The target was an HTH LytTR-type domain-containing protein from Bacillales.

Target sequence: MRLIASQSYLTVTRVIKWNKQHYITNEHELYLYEEKIVTKMEQFLIEDVYDITYRPFSTEFGFLYLHTNRGVFPFRTKNKPYQFIEEYKGLRKNNE

Starting antibody Fv, with VH and VL each numbered sequentially: VH: QITLKESGPTLVKPTQTLTLTCTVSGFSLTDYAVHWIRQPPGKALEWLGVISRSGRGHYNAAFMSRLTITKDNSKNQVVLTMNNMDPVDTATYYCARVDLGVYELAYWGQGTLVTVSS VL: DIQMTQSPSSLSASVGDRVTITCKASQDIAGILAWYQQKPGKAPKLLIYDADVRATGVPDRFSGSGYGTDFTFTISSLQPEDIATYFCQQRINGSWTFGQGTKLEIK

Co-folded model of the target and the binder:
Amino acid sequence: MRLIASQSYLTVTRVIKWNKQHYITNEHELYLYEEKIVTKMEQFLIEDVYDITYRPFSTEFGFLYLHTNRGVFPFRTKNKPYQFIEEYKGLRKNNE
Amino acid sequence: QITLKESGPTLVKPTQTLTLTCTVSGFSLTDYAVHWIRQPPGKALEWLGVISRSGRGHYNAAFMSRLTITKDNSKNQVVLTMNNMDPVDTATYYCARVDLGVYELAYWGQGTLVTVSS
Amino acid sequence: DIQMTQSPSSLSASVGDRVTITCKASQDIAGILAWYQQKPGKAPKLLIYDADVRATGVPDRFSGSGYGTDFTFTISSLQPEDIATYFCQQRINGSWTFGQGTKLEIK
């Protein structure tokens, strides 16, 4: 299965260490394939993804949104994911 | 014209299984997912789940142990099955579809009231 | 799950009044918020999506605003046909939750 594009995103995890609360930021990848988008937690069939949009929040980060039959899944990104979105849109055109 | 219509029993006894059918017209189930939502009398709407155009079900975690959504594309029917009904499940049940221009639930059935009592 | 809290739960106003309803999300939902109108015995009707965009055919007296957690729905000049219950709704991370509703009555 050919990887078409990838996009990094961040999560924040609360952990308990030595009976103390800590917050850790982790980096993950979104992977775009012809048939699916793969995240750390799950996979989305391309046919179930209606659109991908980006909303800037500040000059340093924003949110990539997957619009799906299950609702919207937001992914916090440091960089603007225009290449990932453009590859997704190119993939949707070719499926016509 | 896009339509959705719920049908099935209006009275169910506790512990019984509810089966509701959503019959759709004006679009193909191979092109659109269909959602089920319910509304207990005087209370907020509750999203139950969705069946994708490929036939995969995704459910609200609060109901997934007793809820199944299936479909028959050729009959234009989506079927909700909910096991072990309880009086708190008394509600009006709706099926609905998104509008792809806005990605929100814009097309709803008229709803069917299901009463769960002995 | 993300909880949606509406205020007020009910209100009574006169024809021509400006009506404001608020909705607060327990978590950041960006602008992914819809407003629905529901008349007695009827299914909900979509009025506003993306927090501030009117759905097709919705009169311009209906408007919405907000981002993040705090959202406002406004009827600029209340009409008799606007008697209904109004709900906000969010759909982030596979969680579909509705506000408890605001019942609007005409004095």

All structures and effects on binding described here came from computation, not from experiment.

## Variant 1: VL Asn93

The first variant had valine in place of VL Asn93, a CDR-L3 residue whose backbone hydrogen-bonded to that of target Val72. This form was predicted to grip the target far less tightly, and the starting design remained the running best. No reliable bound structure emerged. Valine branches close to the main chain, so it may have disfavored the loop shape needed for backbone pairing.

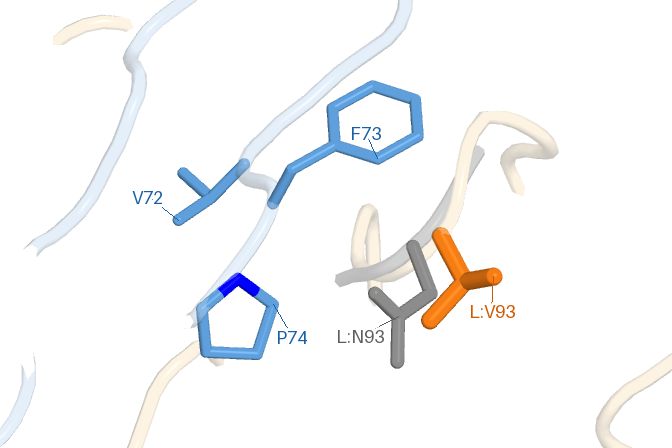
Valine (orange) in place of VL Asn93 (gray), with target Val72, Phe73 and Pro74 (blue). In every panel, a dashed line is a polar contact in that particular model; only those that persist from model to model count as bonds in the text.

## Variant 2: VL Ile32

Lysine was put in place of VL Ile32, which rested against target Val72 from CDR-L1. The prediction showed no real gain or loss, and isoleucine stayed. Lysine touched target Tyr65 as well as Val72, and VL Arg91 also packed against that valine. The hydrocarbon stem of lysine probably stood in for isoleucine.

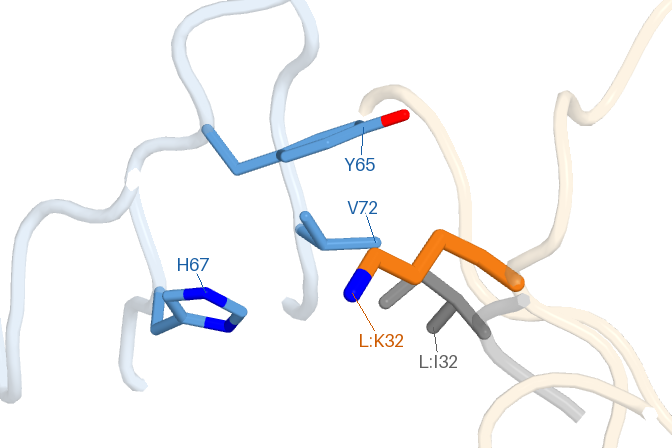
Lysine in place of VL Ile32, with target Tyr65, His67 and Val72.

## Variant 3: VH Ser52

This variant carried arginine in place of VH Ser52, a CDR-H2 residue that only grazed target Asp48 and Asn69. There was reason to expect weaker binding, and the substitution was dropped. Arginine formed a salt bridge with target Asp48 and lay against Asn69 and Arg70. Repulsion from the latter's positive charge, or simple crowding, may have outweighed the new ion pair.

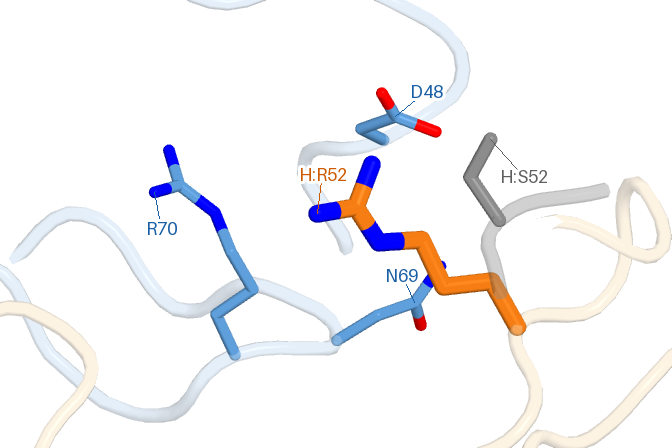
Arginine in place of VH Ser52, with target Asp48, Asn69 and Arg70.

## Variant 4: VL Gly94

Leucine was tried in place of VL Gly94, which brushed target Arg70, Val72 and Phe73 from CDR-L3. Predicted affinity fell sharply, so glycine was retained. The complex could not be modelled with confidence. Glycine needs little room and allows unusual backbone angles, and either property could have mattered here.

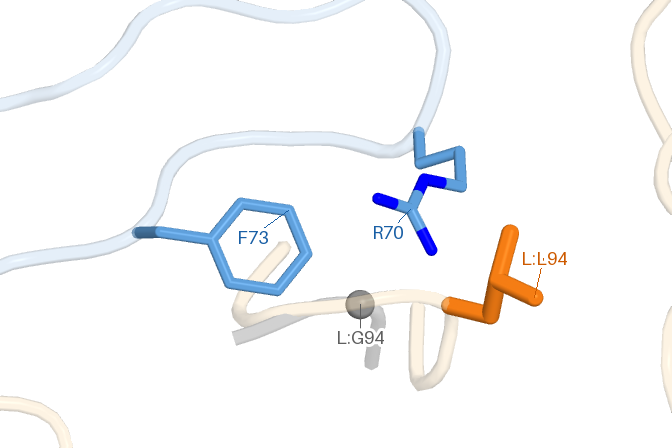
Leucine in place of VL Gly94, with target Arg70 and Phe73.

## Variant 5: VH Tyr103

In CDR-H3, phenylalanine went in place of VH Tyr103, which packed against target Tyr50, Asp51 and His67 and hydrogen-bonded to the aspartate. The variant was expected to bind about as well as the running best and was not adopted. The ring kept its packing partners while the hydrogen bond disappeared. That bond probably added little, as often happens when water can satisfy the same groups.

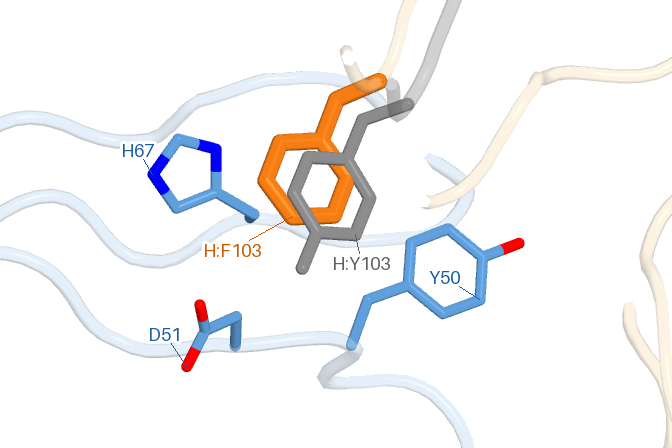
Phenylalanine in place of VH Tyr103, with target Tyr50, Asp51 and His67.

## Variant 6: VH Leu100

Aspartate was put in place of VH Leu100, a CDR-H3 residue lying against target Tyr50. The computed grip on the target was far looser, and leucine stayed. There was no dependable model of the new contacts. A plausible explanation was the cost of stripping water from a carboxylate beside an aromatic ring, added to the loss of hydrophobic packing.

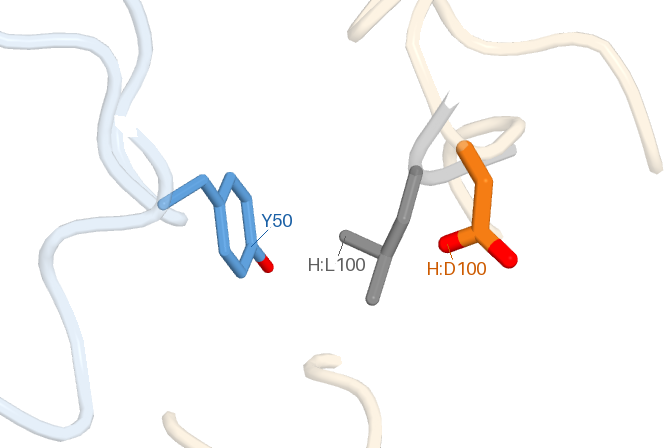
Aspartate in place of VH Leu100, with target Tyr50.

## Variant 7: VH His58

This variant had tyrosine in place of VH His58, which leaned on target Arg70 from CDR-H2. It was kept: predicted to bind better, it became the running best. Tyrosine packed against the same arginine, and the backbone of VH Ser54 gained a hydrogen bond to target Asp48. The larger ring may have offered the arginine a better surface, since aromatic faces pair well with its flat, positively charged tip.

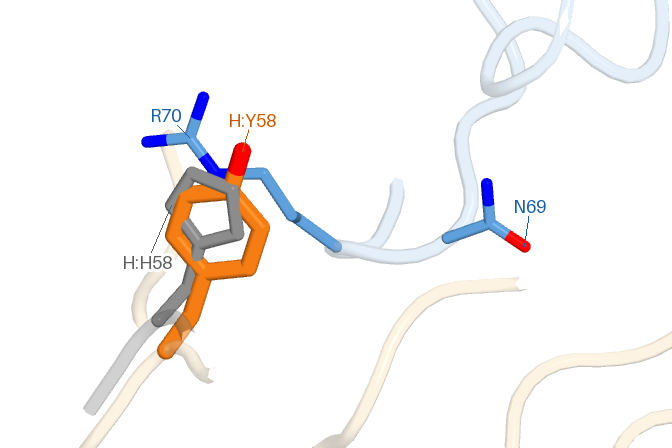
Tyrosine in place of VH His58, with target Asn69 and Arg70.

## Variant 8: VL Asn93

With VH Tyr58 now present, valine was again put in place of VL Asn93, whose backbone still paired with target Val72. The calculation gave reason to expect much weaker binding, and asparagine was retained. Once more, no trustworthy complex was obtained. The improvement in VH apparently could not offset a disturbance in CDR-L3.

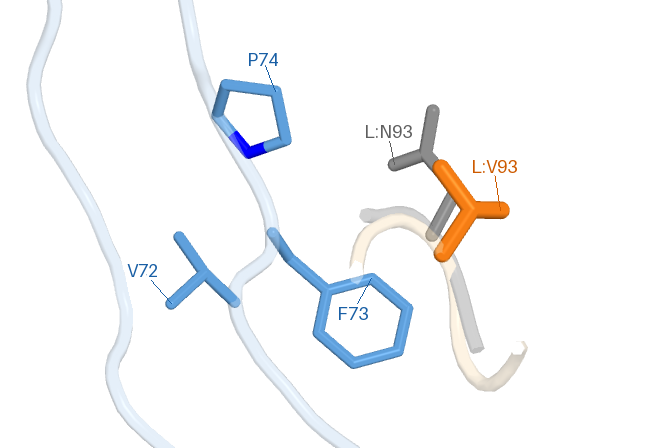
Valine in place of VL Asn93, with target Val72, Phe73 and Pro74.

## Variant 9: VL Arg91

Leucine was tried in place of VL Arg91, the other CDR-L3 residue sharing a backbone hydrogen bond with target Val72. Predicted affinity was essentially flat, and the running best stood. Leucine preserved that bond and packed against target Gly71 and Val72. Elsewhere, VL Ile32 reached target Pro74 and VL Tyr67 reached target Phe63, while VH Ser54 lost its hydrogen bonding to target Asp48. The position seemed to act mainly through its backbone, although gains and losses may also have cancelled.

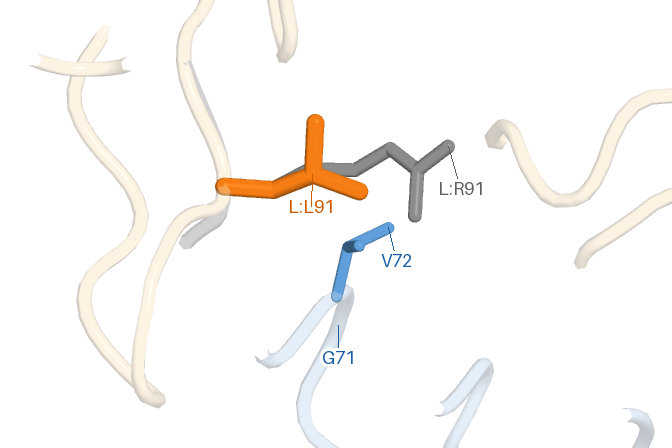
Leucine in place of VL Arg91, with target Gly71 and Val72.

## Variant 10: VH Leu100

Phenylalanine went in place of VH Leu100, the aliphatic neighbor of target Tyr50. This form was modelled as gripping less tightly and was set aside. The ring still touched that tyrosine, but VH Ser54 no longer hydrogen-bonded to target Asp48. Because the same loss was tolerated in variant 9, a poorer fit of the rigid ring seemed the likelier cause. Taken with the aspartate result, this suggested that both shape and hydrophobicity mattered.

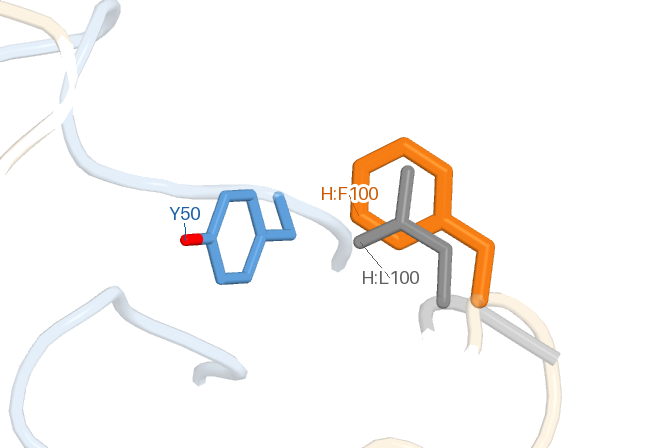
Phenylalanine in place of VH Leu100, with target Tyr50.

## Variant 11: VH Asp31

In CDR-H1, glycine was put in place of VH Asp31, which made only glancing contact with target Tyr50. Neither gain nor loss was predicted, and aspartate stayed. Glycine touched the tyrosine just as lightly, suggesting that the side chain had contributed little.

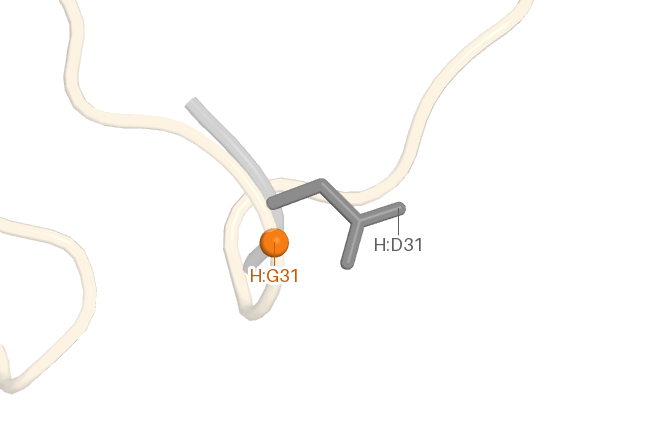
Glycine in place of VH Asp31, with no target residue near enough to be drawn.

## Variant 12: VL Gly31

This variant carried tyrosine in place of VL Gly31, a CDR-L1 residue with no consistent target contact. There was reason to expect much stronger binding, and the variant, which retained VH Tyr58, became the running best.

The new ring packed against target Arg55 and Tyr65. It probably filled vacant space over the target's strands, where an arginine and an aromatic residue both suited an aromatic partner. Contacts also shifted across the interface: VH Ser54 and VH Tyr58 gained hydrogen bonds to target Glu47 and Asp48, respectively. Hydrogen bonds from the VH Ala33 backbone to target Tyr50 and from VH Arg53 to the target Glu47 backbone were lost, as was packing between VH Ser52 and target Asn69.

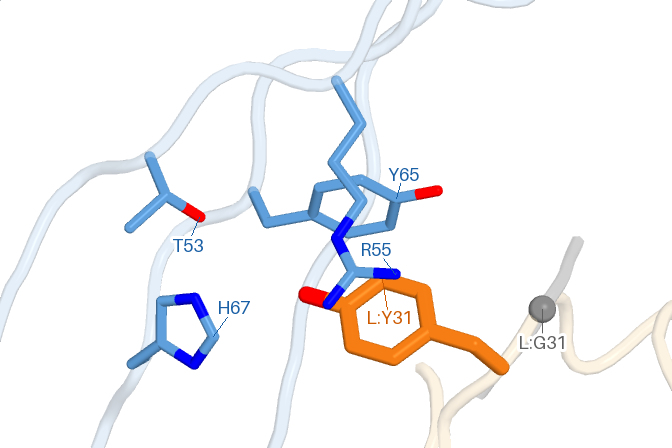
Tyrosine in place of VL Gly31, with target Thr53, Arg55, Tyr65 and His67.

## Variant 13: VH Ser54

Lysine was tried in place of VH Ser54, the CDR-H2 residue now hydrogen-bonded to target Glu47. Computed affinity hardly moved, so serine remained. Lysine lay against the glutamate without forming a salt bridge, and VH Val50 picked up contact with target Asn69. The added packing may have roughly repaid the lost hydrogen bond.

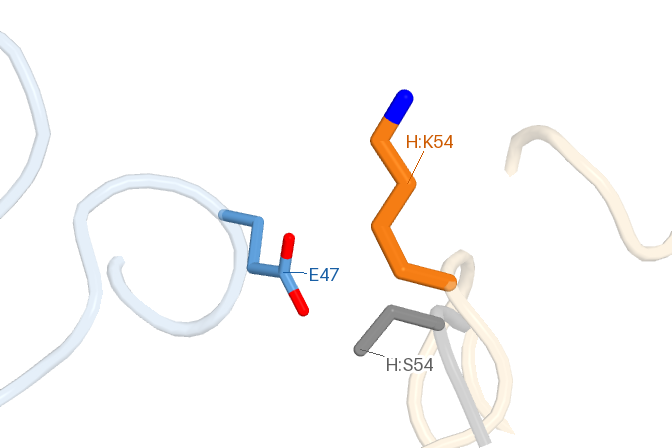
Lysine in place of VH Ser54, with target Glu47.

## Variant 14: VL Ala30

Leucine went in place of VL Ala30, which touched target Tyr65 from CDR-L1. The variant was predicted to bind about as avidly as the running best and was not carried forward. Leucine spanned target Phe63, Tyr65 and Pro74, and VL Ile32 also met that tyrosine. Hydrogen bonds appeared from VL Tyr31 to target Arg55 and from VH Arg53 to the target Glu47 backbone. The contacts did not explain why this fuller interface brought no benefit.

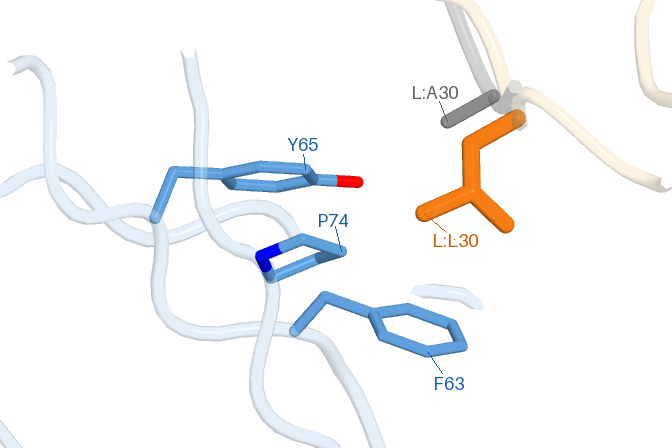
Leucine in place of VL Ala30, with target Phe63, Tyr65 and Pro74.

## Variant 15: VL Trp96

In CDR-L3, phenylalanine was put in place of VL Trp96, which covered target Arg70 and Gly71 and hydrogen-bonded to the arginine's backbone. This form was expected to grip about as tightly, and tryptophan stayed. Phenylalanine kept the packing without the hydrogen bond, while VH Ala33 lost contact with target Asn69. An aromatic surface seemed sufficient against this target loop.

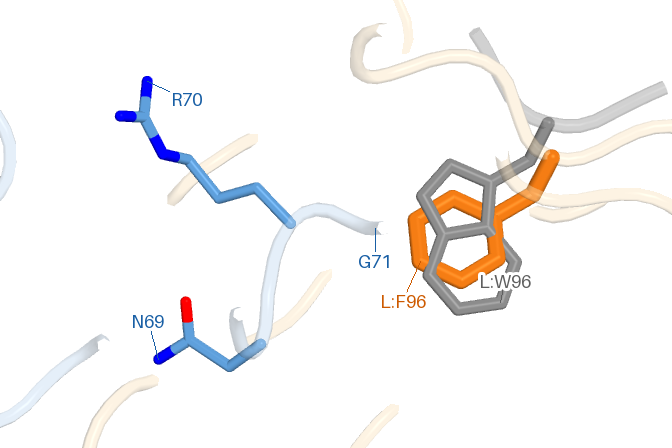
Phenylalanine in place of VL Trp96, with target Asn69, Arg70 and Gly71.

## Variant 16: VH Ser52

This variant had tryptophan in place of VH Ser52, which now lightly touched target Glu47, Asp48 and Asn69. It was dropped, with far worse predicted binding. No convincing bound arrangement was found. Since arginine had also been unfavorable here, lack of room for a large side chain was the simplest shared explanation.

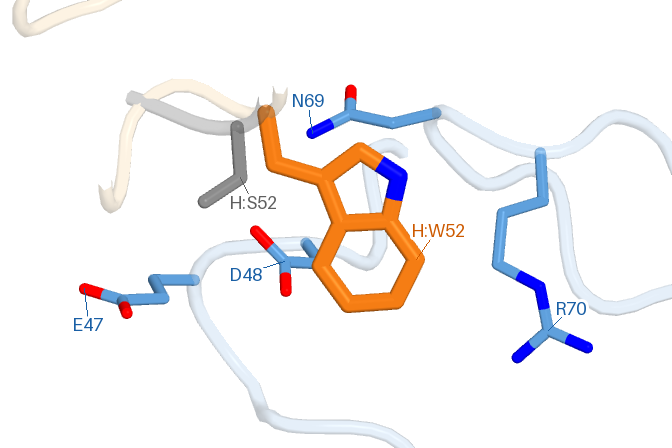
Tryptophan in place of VH Ser52, with target Glu47, Asp48, Asn69 and Arg70.

## Variant 17: VH Ser54

Arginine was put in place of VH Ser54, the hydrogen-bond partner of target Glu47. Modelled affinity stayed about level, and the running best was unchanged. Arginine packed against the glutamate and formed a salt bridge with it, while VH Ala33 lost contact with target Asn69. As with lysine, the cost of desolvating and ordering a long, charged side chain may have absorbed any gain.

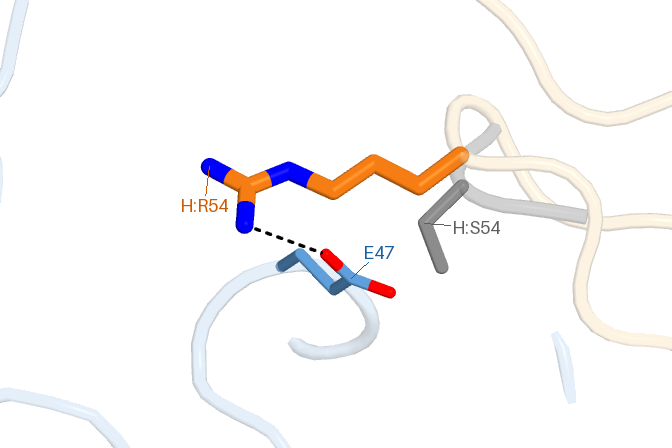
Arginine in place of VH Ser54, with target Glu47.

## What the predictions favored

The best design overall was variant 12, with tyrosine in place of both VH His58 and VL Gly31. It was predicted to bind far better than the starting design, and its interface was modelled with confidence.

Final sequence: VH: QITLKESGPTLVKPTQTLTLTCTVSGFSLTDYAVHWIRQPPGKALEWLGVISRSGRGYYNAAFMSRLTITKDNSKNQVVLTMNNMDPVDTATYYCARVDLGVYELAYWGQGTLVTVSS VL: DIQMTQSPSSLSASVGDRVTITCKASQDIAYILAWYQQKPGKAPKLLIYDADVRATGVPDRFSGSGYGTDFTFTISSLQPEDIATYFCQQRINGSWTFGQGTKLEIK

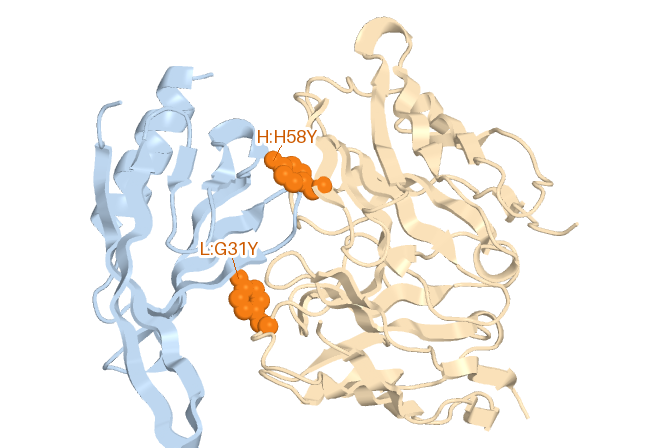
The final complex, with the target in pale blue, the binder in pale orange and the side chains of VH Tyr58 and VL Tyr31 as orange spheres.

Above all, the predictions favored tyrosines beside the target's arginines. VL Tyr31 lay against target Arg55 and Tyr65, with VL Asp50 forming a salt bridge to that arginine. VH Tyr58 lay against target Arg70 and hydrogen-bonded to target Asp48.

They also favored preserving the backbone pairing of VL positions 91 and 93 with target Val72, and keeping VH Leu100 as an aliphatic partner for target Tyr50. At VH position 103 and VL position 96, an aromatic ring appeared adequate without a hydrogen bond. Extra hydrophobic bulk at VL position 30 and positive charge at VH position 54 offered no advantage.

The substitutions to avoid were valine at VL Asn93, leucine at VL Gly94, aspartate or phenylalanine at VH Leu100, and large side chains at VH Ser52. Although that glycine and serine scarcely touched the target, the predictions favored leaving both small.